# Mutating a helical minibinder against E. coli YeiW

The starting design was a 68-residue minibinder with three helices, the first two of which lay against the UPF0153 protein YeiW from Escherichia coli. All structures and binding effects here were computed rather than measured, and they may be mistaken.

Target sequence: MECRPGCGACCTAPSISSPIPGMPDGKPANTPCIQLDEQQRCKIFTSPLRPKVCAGLQASAEMCGNSRQQAMTWLIDLEMLTAP

Starting design: SLERRLRRQARRLWEIIEQNGATVSRRDPDRAMRPLSEFLRAVKSGRASDSELERAFNRLANAVAPLQ

Predicted structure:
């Protein structure tokens, strides 16, 4: 499965604890990444500066669903249900 | 509670998937995601027994174990 162009769900919904260019402390859940552009694409997608966790997370039917909304819902549910 | 402990452990397993998703299986990226989604649905339902939660969690843990 391939990522939808302009989806942005993985750059918004999950919390990220490792440093991101422009966000040295990582990213809170449900917060657009600073590297996300106006078209919901990652500015550093092909850059070696892209965090390992971002590069490791692959598109999948369970996570991505059929739309940005479905992906956002799944990821927000994950964050909520696994929060401390 | 059992549910809360399993939810915390599932968070750790999700973090492993994030870091290593490409190494699990290039042909089946849902290998770990499917049991994770099943576990989350069971928790979200509010109706899963402790045994159902443990079984769903164990399937998730087994899918993630090769990444560790």
């Amino acid at each position: 499965m391939e990522c939808r162009p302009g989806c942005g769900a993985c750059c918004t919904a999950p919390s990220i604890s490792s440093p991101i260019p422009g966000m040295p402390d990582g990213k809170p859940a449900n917060t657009p990444c600073i590297q996300l552009d106006e078209q919901q694409r990652c500015k550093i997608f092909t850059s070696p500066l892209r965090p390992k966790v971002c590069a490791g997370l692959q598109a999948s039917a369970e996570m991505c669903g059929n739309s940005r909304q479905q992906a956002m819902t799944w990821l927000i549910d994950l964050e909520m249900l696994t929060a401390p | 509670s059992l549910e809360r402990r399993l939810r915390r452990q599932a968070r750790r397993l999700w973090e492993i998937i994030e870091q290593n998703g490409a190494t699990v299986s290039r042909r089946d990226p849902d290998r770990a995601m499917r049991p994770l989604s099943e576990f989350l649905r069971a928790v979200k339902s509010g109706r899963a027994s402790d045994s159902e939660l443990e079984r769903a969690f164990n399937r998730l843990a087994n899918a993630v174990a090769p990444l560790q």

On binder helix 1, Trp14 sat against the target's Leu57, Trp74, Leu75 and Leu78, while Arg11 formed a salt bridge with target Glu79 and hydrogen bonds with target Ser15 and Thr82. On helix 2, Ser37 hydrogen-bonded to target Glu62 and Trp74, Leu36 and Leu40 covered hydrophobic surface, and Lys44 paired with target Asp77.

## 1. Glu18→Arg

In the Glu18→Arg mutant, the predicted interaction was greatly strengthened. Glutamate had rested on target Val53 and shared a backbone hydrogen bond with target Leu57. Arginine kept both, packed against that leucine and hydrogen-bonded to the backbone of target Ser15. Its long, hydrogen-donating side chain probably suited a backbone carbonyl that glutamate could not satisfy. The mutation entered the parent sequence, the best design so far.

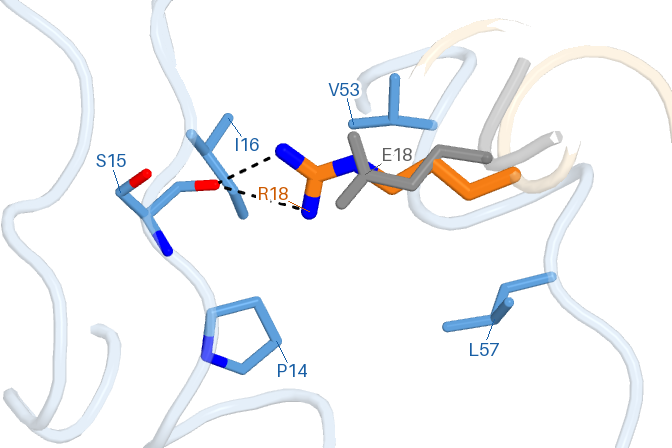
Glu18→Arg near target Ser15, Val53 and Leu57, with the old side chain gray, the new one orange and target residues blue. Here and below, any dashes link polar atoms that lie close in one sampled model; the text goes by what most predictions agree on, which may be fewer bonds.

## 2. Ser37→Tyr

The binder was changed by Ser37→Tyr, and a large loss of predicted binding followed. Tyrosine still touched target Glu62 and Trp74 but lost serine's hydrogen bonds to both, and binder Trp14 came away from target Trp74. The ring likely carried the hydroxyl too far out to replace serine's.

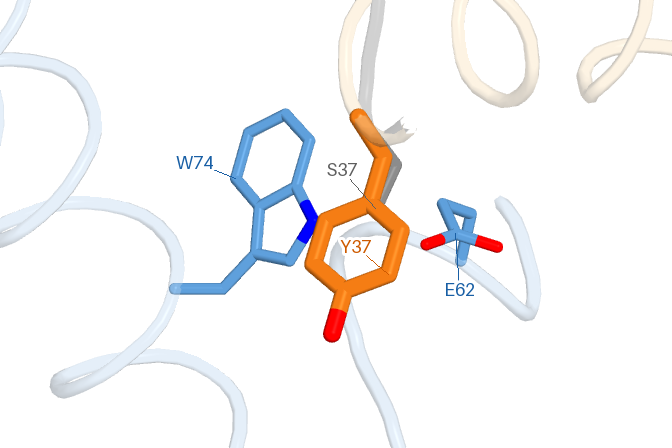
Ser37→Tyr beside target Glu62 and Trp74.

## 3. Trp14→Leu + Leu36→Arg

In terms of predicted binding, Trp14→Leu + Leu36→Arg was severely impaired. Both original residues had touched target Trp74, but the mutant could not be placed reliably, leaving no new contacts to compare. Shrinking an aromatic anchor and putting a charge against hydrophobic surface were both plausible causes.

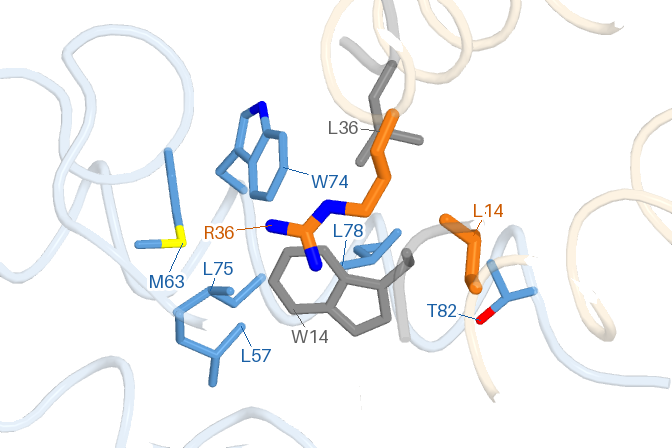
Trp14→Leu + Leu36→Arg with target Leu57, Trp74, Leu75 and Leu78.

## 4. Pro29→Gln + Ser37→Trp

For Pro29→Gln + Ser37→Trp, expected binding was far weaker than the parent sequence's. Glutamine traded proline's contact with target Ser60 for hydrogen bonds to the backbone of target Gly56 and Gln58. Tryptophan leaned on target Trp74 but lost both of serine's hydrogen bonds. The resemblance to mutant 2 made bulk at position 37 a suspect, although neither mutation was tested alone.

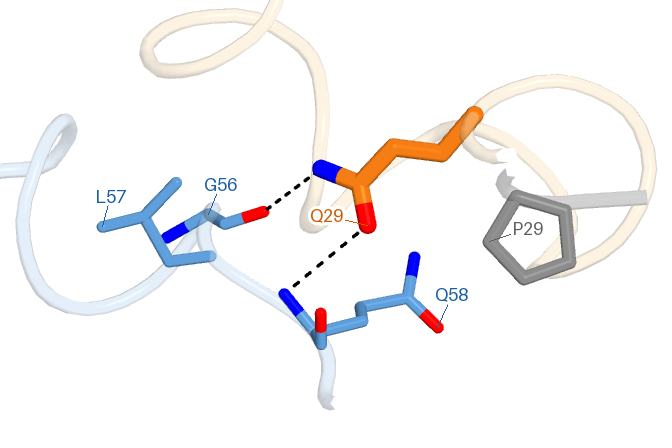
Pro29→Gln near target Gly56, Leu57 and Gln58, with the old binder laid onto the new pose.

## 5. Pro29→Leu

With Pro29→Leu, the modelled interaction was strengthened. Leucine lay against target Gln58, whereas proline had met target Ser60. Binder Arg26 gained a hydrogen bond to the backbone of target Ala59, and binder Ala22 shifted from target Gly56 to Ala55. Replacing the rigid proline may have let this region settle better along the target loop. The mutation was carried forward.

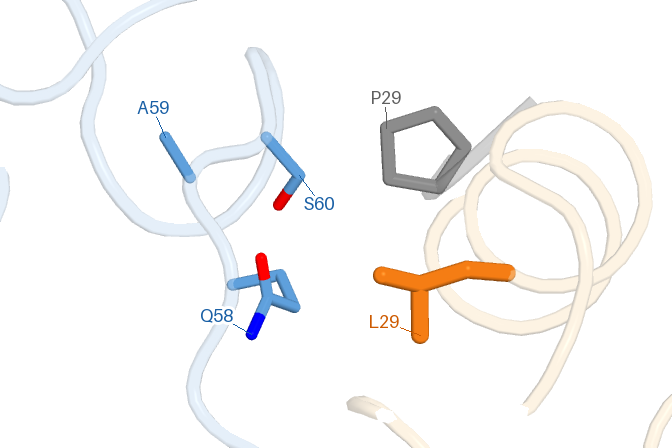
Pro29→Leu beside target Gln58, Ala59 and Ser60.

## 6. Gln19→Ile

The binder received Gln19→Ile, with essentially no net effect on predicted binding. Glutamine had only grazed target Lys52 and Val53, and isoleucine packed against both. Nearby backbone hydrogen bonds appeared while binder Ala22 left target Ala55. The extra contact brought no clear benefit, so glutamine stayed.

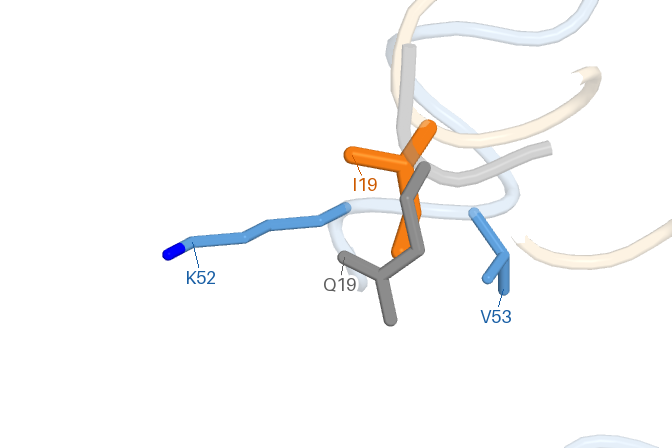
Gln19→Ile beside target Lys52 and Val53.

## 7. Asp30→Asn

As for computed binding, Asp30→Asn left it about unchanged. Either side chain merely brushed target Ser60, suggesting that the negative charge mattered little in this parent sequence. The mutation was not kept.

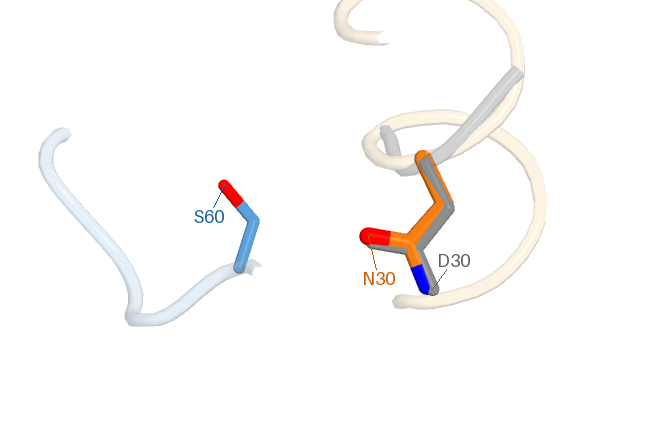
Asp30→Asn near target Ser60.

## 8. Ala10→Leu + Gly21→Ser

Ala10→Leu + Gly21→Ser was expected to bind far more weakly than the parent sequence. Both original residues had made little contact. Leucine now reached target Leu78 and Thr82, and serine hydrogen-bonded to the backbone of target Gly56 and Gln58. However, binder Arg11 lost its salt bridge and both original hydrogen bonds, gaining only one to the backbone of target Thr82. Added bulk at either site may have displaced more valuable interactions.

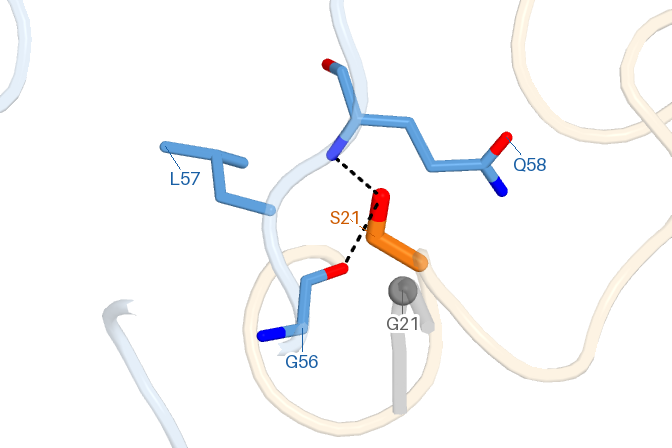
Gly21→Ser beside target Gly56, Leu57 and Gln58.

## 9. Gly21→His + Lys44→Tyr

In the Gly21→His + Lys44→Tyr mutant, the predicted interaction was greatly weakened. Histidine hydrogen-bonded along the backbone of target Gly56 to Gln58, which glycine had hardly touched. Meanwhile binder Trp14 and Arg18 both lost target Leu57, and Trp14 also lost target Leu75. Tyrosine retained lysine's contact with target Leu81 but gave up the salt bridge to target Asp77. Either disruption could have contributed.

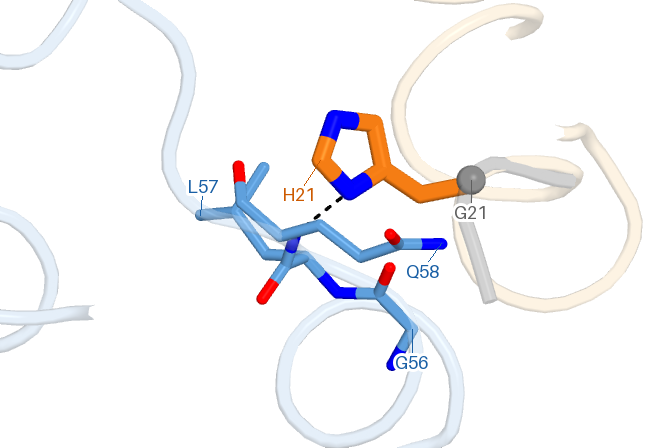
Gly21→His beside target Gly56, Leu57 and Gln58.

## 10. Gln19→Tyr

Changing the binder by Gln19→Tyr impaired predicted binding. Tyrosine made fuller contact than glutamine with target Lys52 and Val53, and binder Ala22 lost target Ala55. Isoleucine had done the same without penalty, so these contacts did not explain the decline.

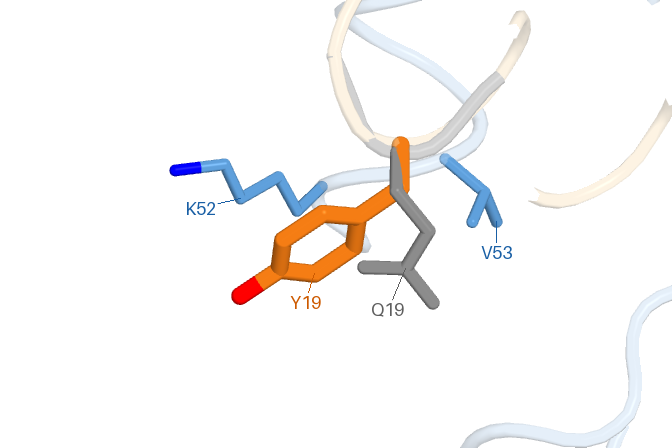
Gln19→Tyr near target Lys52 and Val53.

## 11. Gln19→Met

Binding-wise, the Gln19→Met mutant was predicted to be about unchanged. Methionine also tightened contact with target Lys52 and Val53, and binder Val43 reached target Leu81. More hydrophobic surface at position 19 again seemed to buy little, and the parent sequence stood.

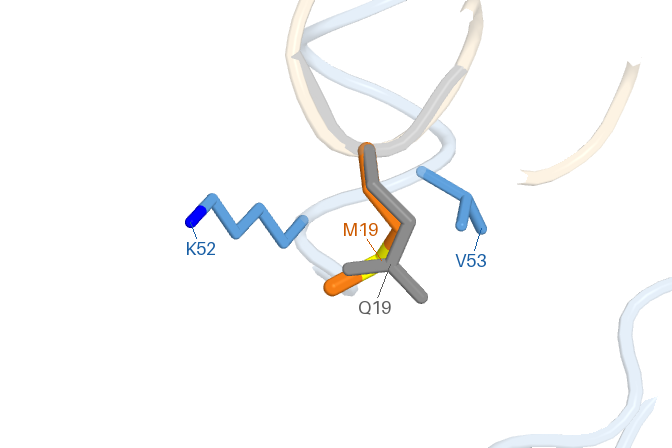
Gln19→Met with target Lys52 and Val53.

## 12. Gln9→Glu + Val43→Ala

For Gln9→Glu + Val43→Ala, expected binding was slightly stronger than the parent sequence's. Position 9 had no consistent target contact before or after, and both residues at 43 only skimmed target Leu81. Binder Arg7 gained packing against that leucine, a possible indirect benefit that could not be assigned to either mutation. Both were carried forward.

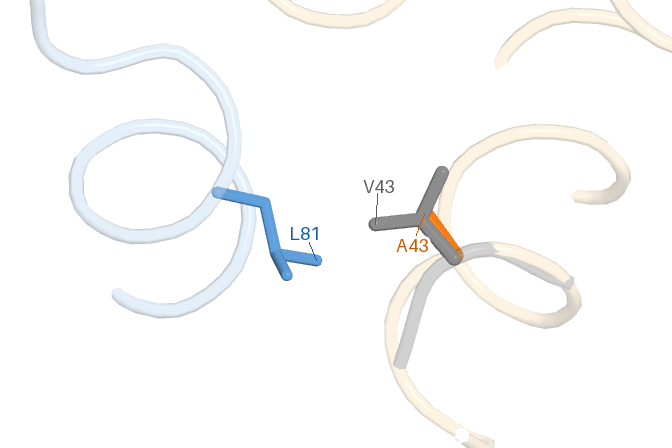
Val43→Ala near target Leu81.

## 13. Gln19→Glu

In the Gln19→Glu mutant, the modelled interaction was weakened. Glutamine lay against target Lys52 in the updated parent sequence. Glutamate moved to target Val53 and formed no salt bridge with the lysine, while binder Ser37 lost its packing on target Trp74. A carboxylate beside a hydrophobic side chain may have been costly.

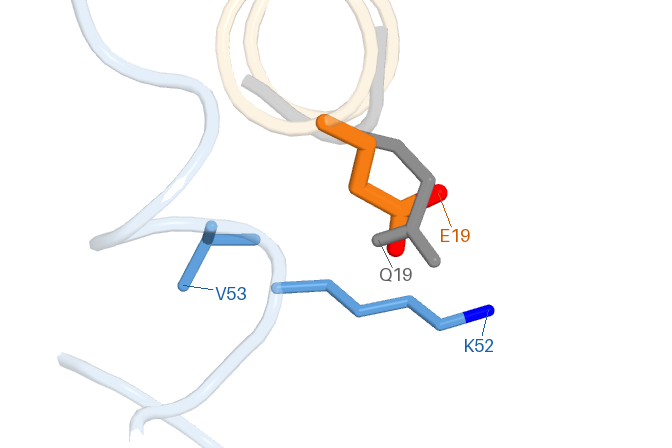
Gln19→Glu beside target Lys52 and Val53.

## 14. Ile17→Phe

The binder was changed by Ile17→Phe, and predicted binding fell sharply. Both side chains scarcely reached target Gly56. Binder Gly21 and Val24 gained backbone hydrogen bonds to target Gln58, while binder Arg26 lost one to the backbone of target Met1. The ring may have disturbed the binder's own packing, but the contacts left the size of the loss unexplained.

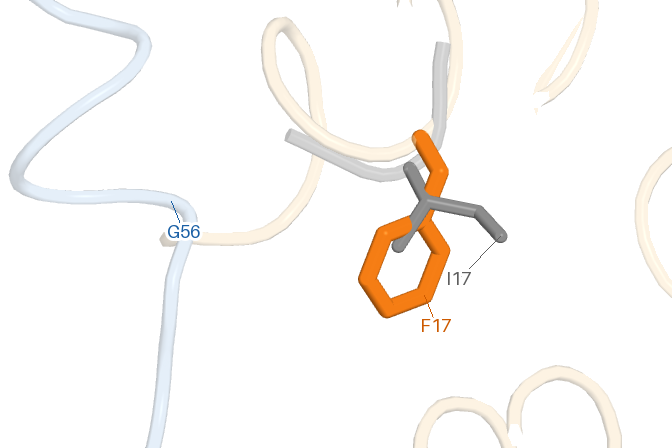
Ile17→Phe near target Gly56.

## 15. Arg26→Gln

In computed binding, Arg26→Gln was essentially unchanged. Glutamine reproduced arginine's hydrogen bonds to the backbone of target Met1 and Ala59, suggesting that a donor mattered more here than a positive charge. Arginine was retained.

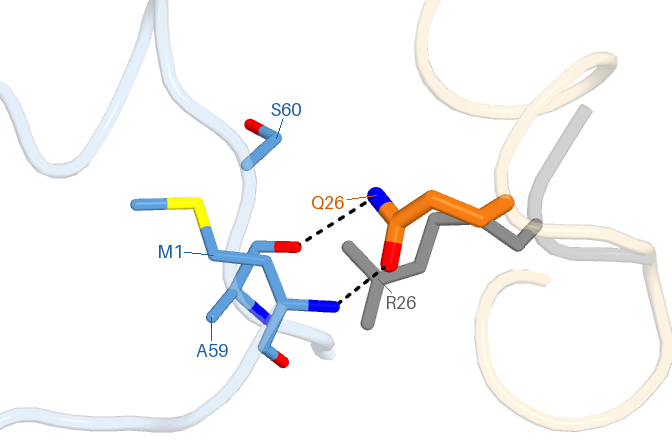
Arg26→Gln with target Met1, Ala59 and Ser60.

## 16. Lys44→Arg

Lys44→Arg was expected to bind on par with the parent sequence. Arginine preserved the salt bridge to target Asp77 and the contact with target Leu81, so either long, positive side chain apparently served. Lysine stayed.

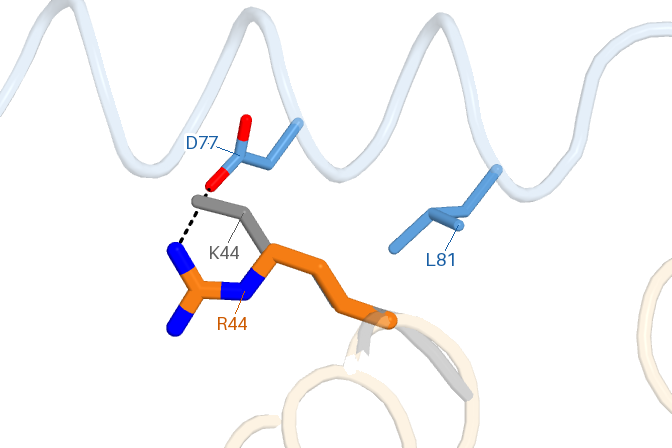
Lys44→Arg beside target Asp77 and Leu81.

## 17. Trp14→Ile

With Trp14→Ile, the predicted interaction was greatly weakened. Tryptophan had spanned target Leu57, Trp74, Leu75 and Leu78, whereas isoleucine reached only target Leu78 and Thr82. Binder Arg11 also lost its links to target Ser15 and Glu79. Consistent with mutant 3, this patch seemed to need the ring's breadth as well as its hydrophobicity.

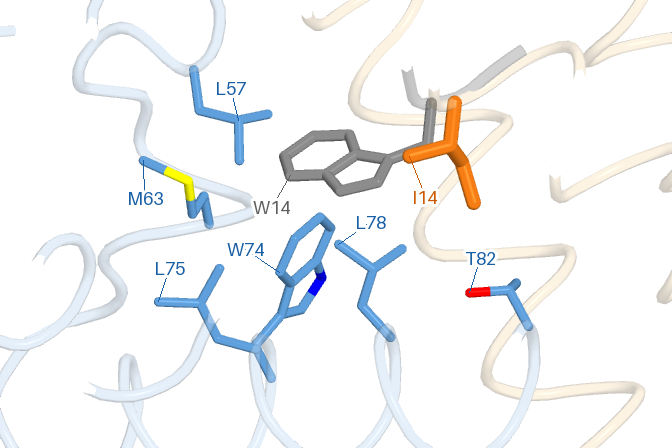
Trp14→Ile with target Leu57, Trp74, Leu75, Leu78 and Thr82.

## 18. Gly21→His + Arg26→Val

The binder received Gly21→His + Arg26→Val, and a large drop in predicted binding followed. Valine could not make arginine's hydrogen bonds to target Met1 and Ala59. Histidine again engaged target Gly56 to Gln58, and binder Trp14 and Arg18 lost the same contacts as in mutant 9. The repetition suggested that a side chain at 21 pried helix 1 out of position, although glycine was never replaced alone.

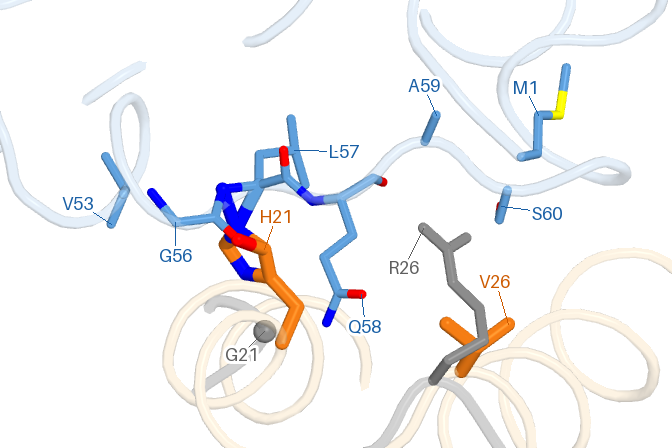
Gly21→His + Arg26→Val with target Met1, Val53 and Gly56 through Ser60.

## 19. Asn58→Asp

Binding-wise, Asn58→Asp was predicted to make little difference. This binder position lay on helix 3, where neither residue made lasting contact with the target. The mutation was not kept.

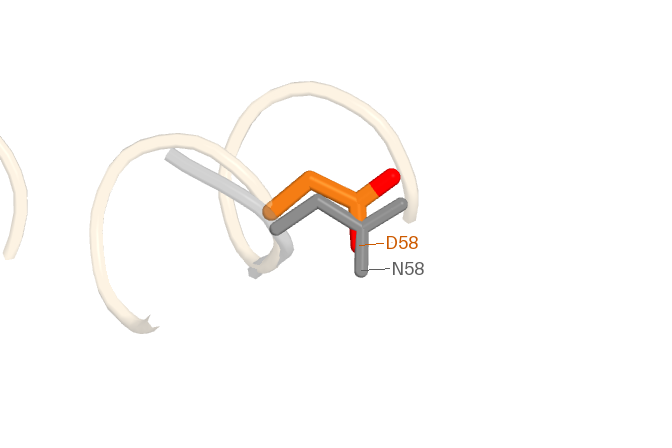
Asn58→Asp, with no target residue close enough to be drawn.

## The final design and what YeiW favored

The best design was mutant 12, carrying Gln9→Glu + Glu18→Arg + Pro29→Leu + Val43→Ala. Its predicted binding was far better than the starting design's, and its interface was modelled with confidence.

Final sequence: SLERRLRREARRLWEIIRQNGATVSRRDLDRAMRPLSEFLRAAKSGRASDSELERAFNRLANAVAPLQ

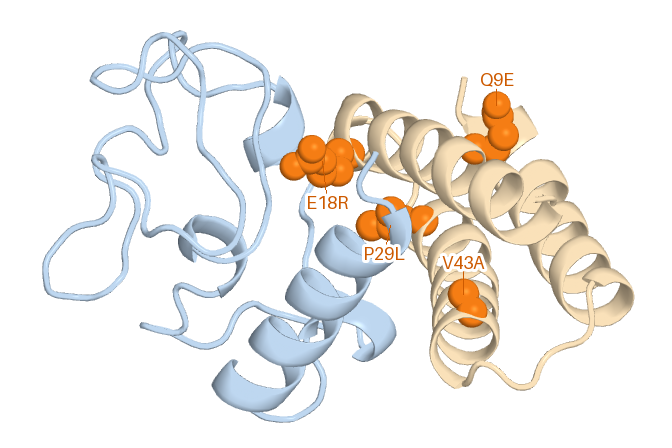
The final complex, with the target pale blue, the binder pale orange and side chains that differ from the start as orange spheres.

On binder helix 1, the predictions favored a broad aromatic at 14 across the target's hydrophobic patch, flanked by Arg11 paired with target Glu79 and Arg18 reaching the backbone of target Ser15. On helix 2, they favored a hydrogen-bond donor at 26, leucine over proline at 29, a small hydroxyl at 37 and lysine or arginine at 44 opposite target Asp77. Binder Met33, Leu36 and Leu40 completed the packing around target Trp74, although none was tested alone.

The predictions argued against shrinking binder Trp14, putting aromatics at 17 or 37, and using tyrosine or glutamate at 19. Binder Gly21 also looked best left alone, on evidence from double mutants only: whenever it was replaced, the new contacts came with losses at Arg11 or at Trp14 and Arg18.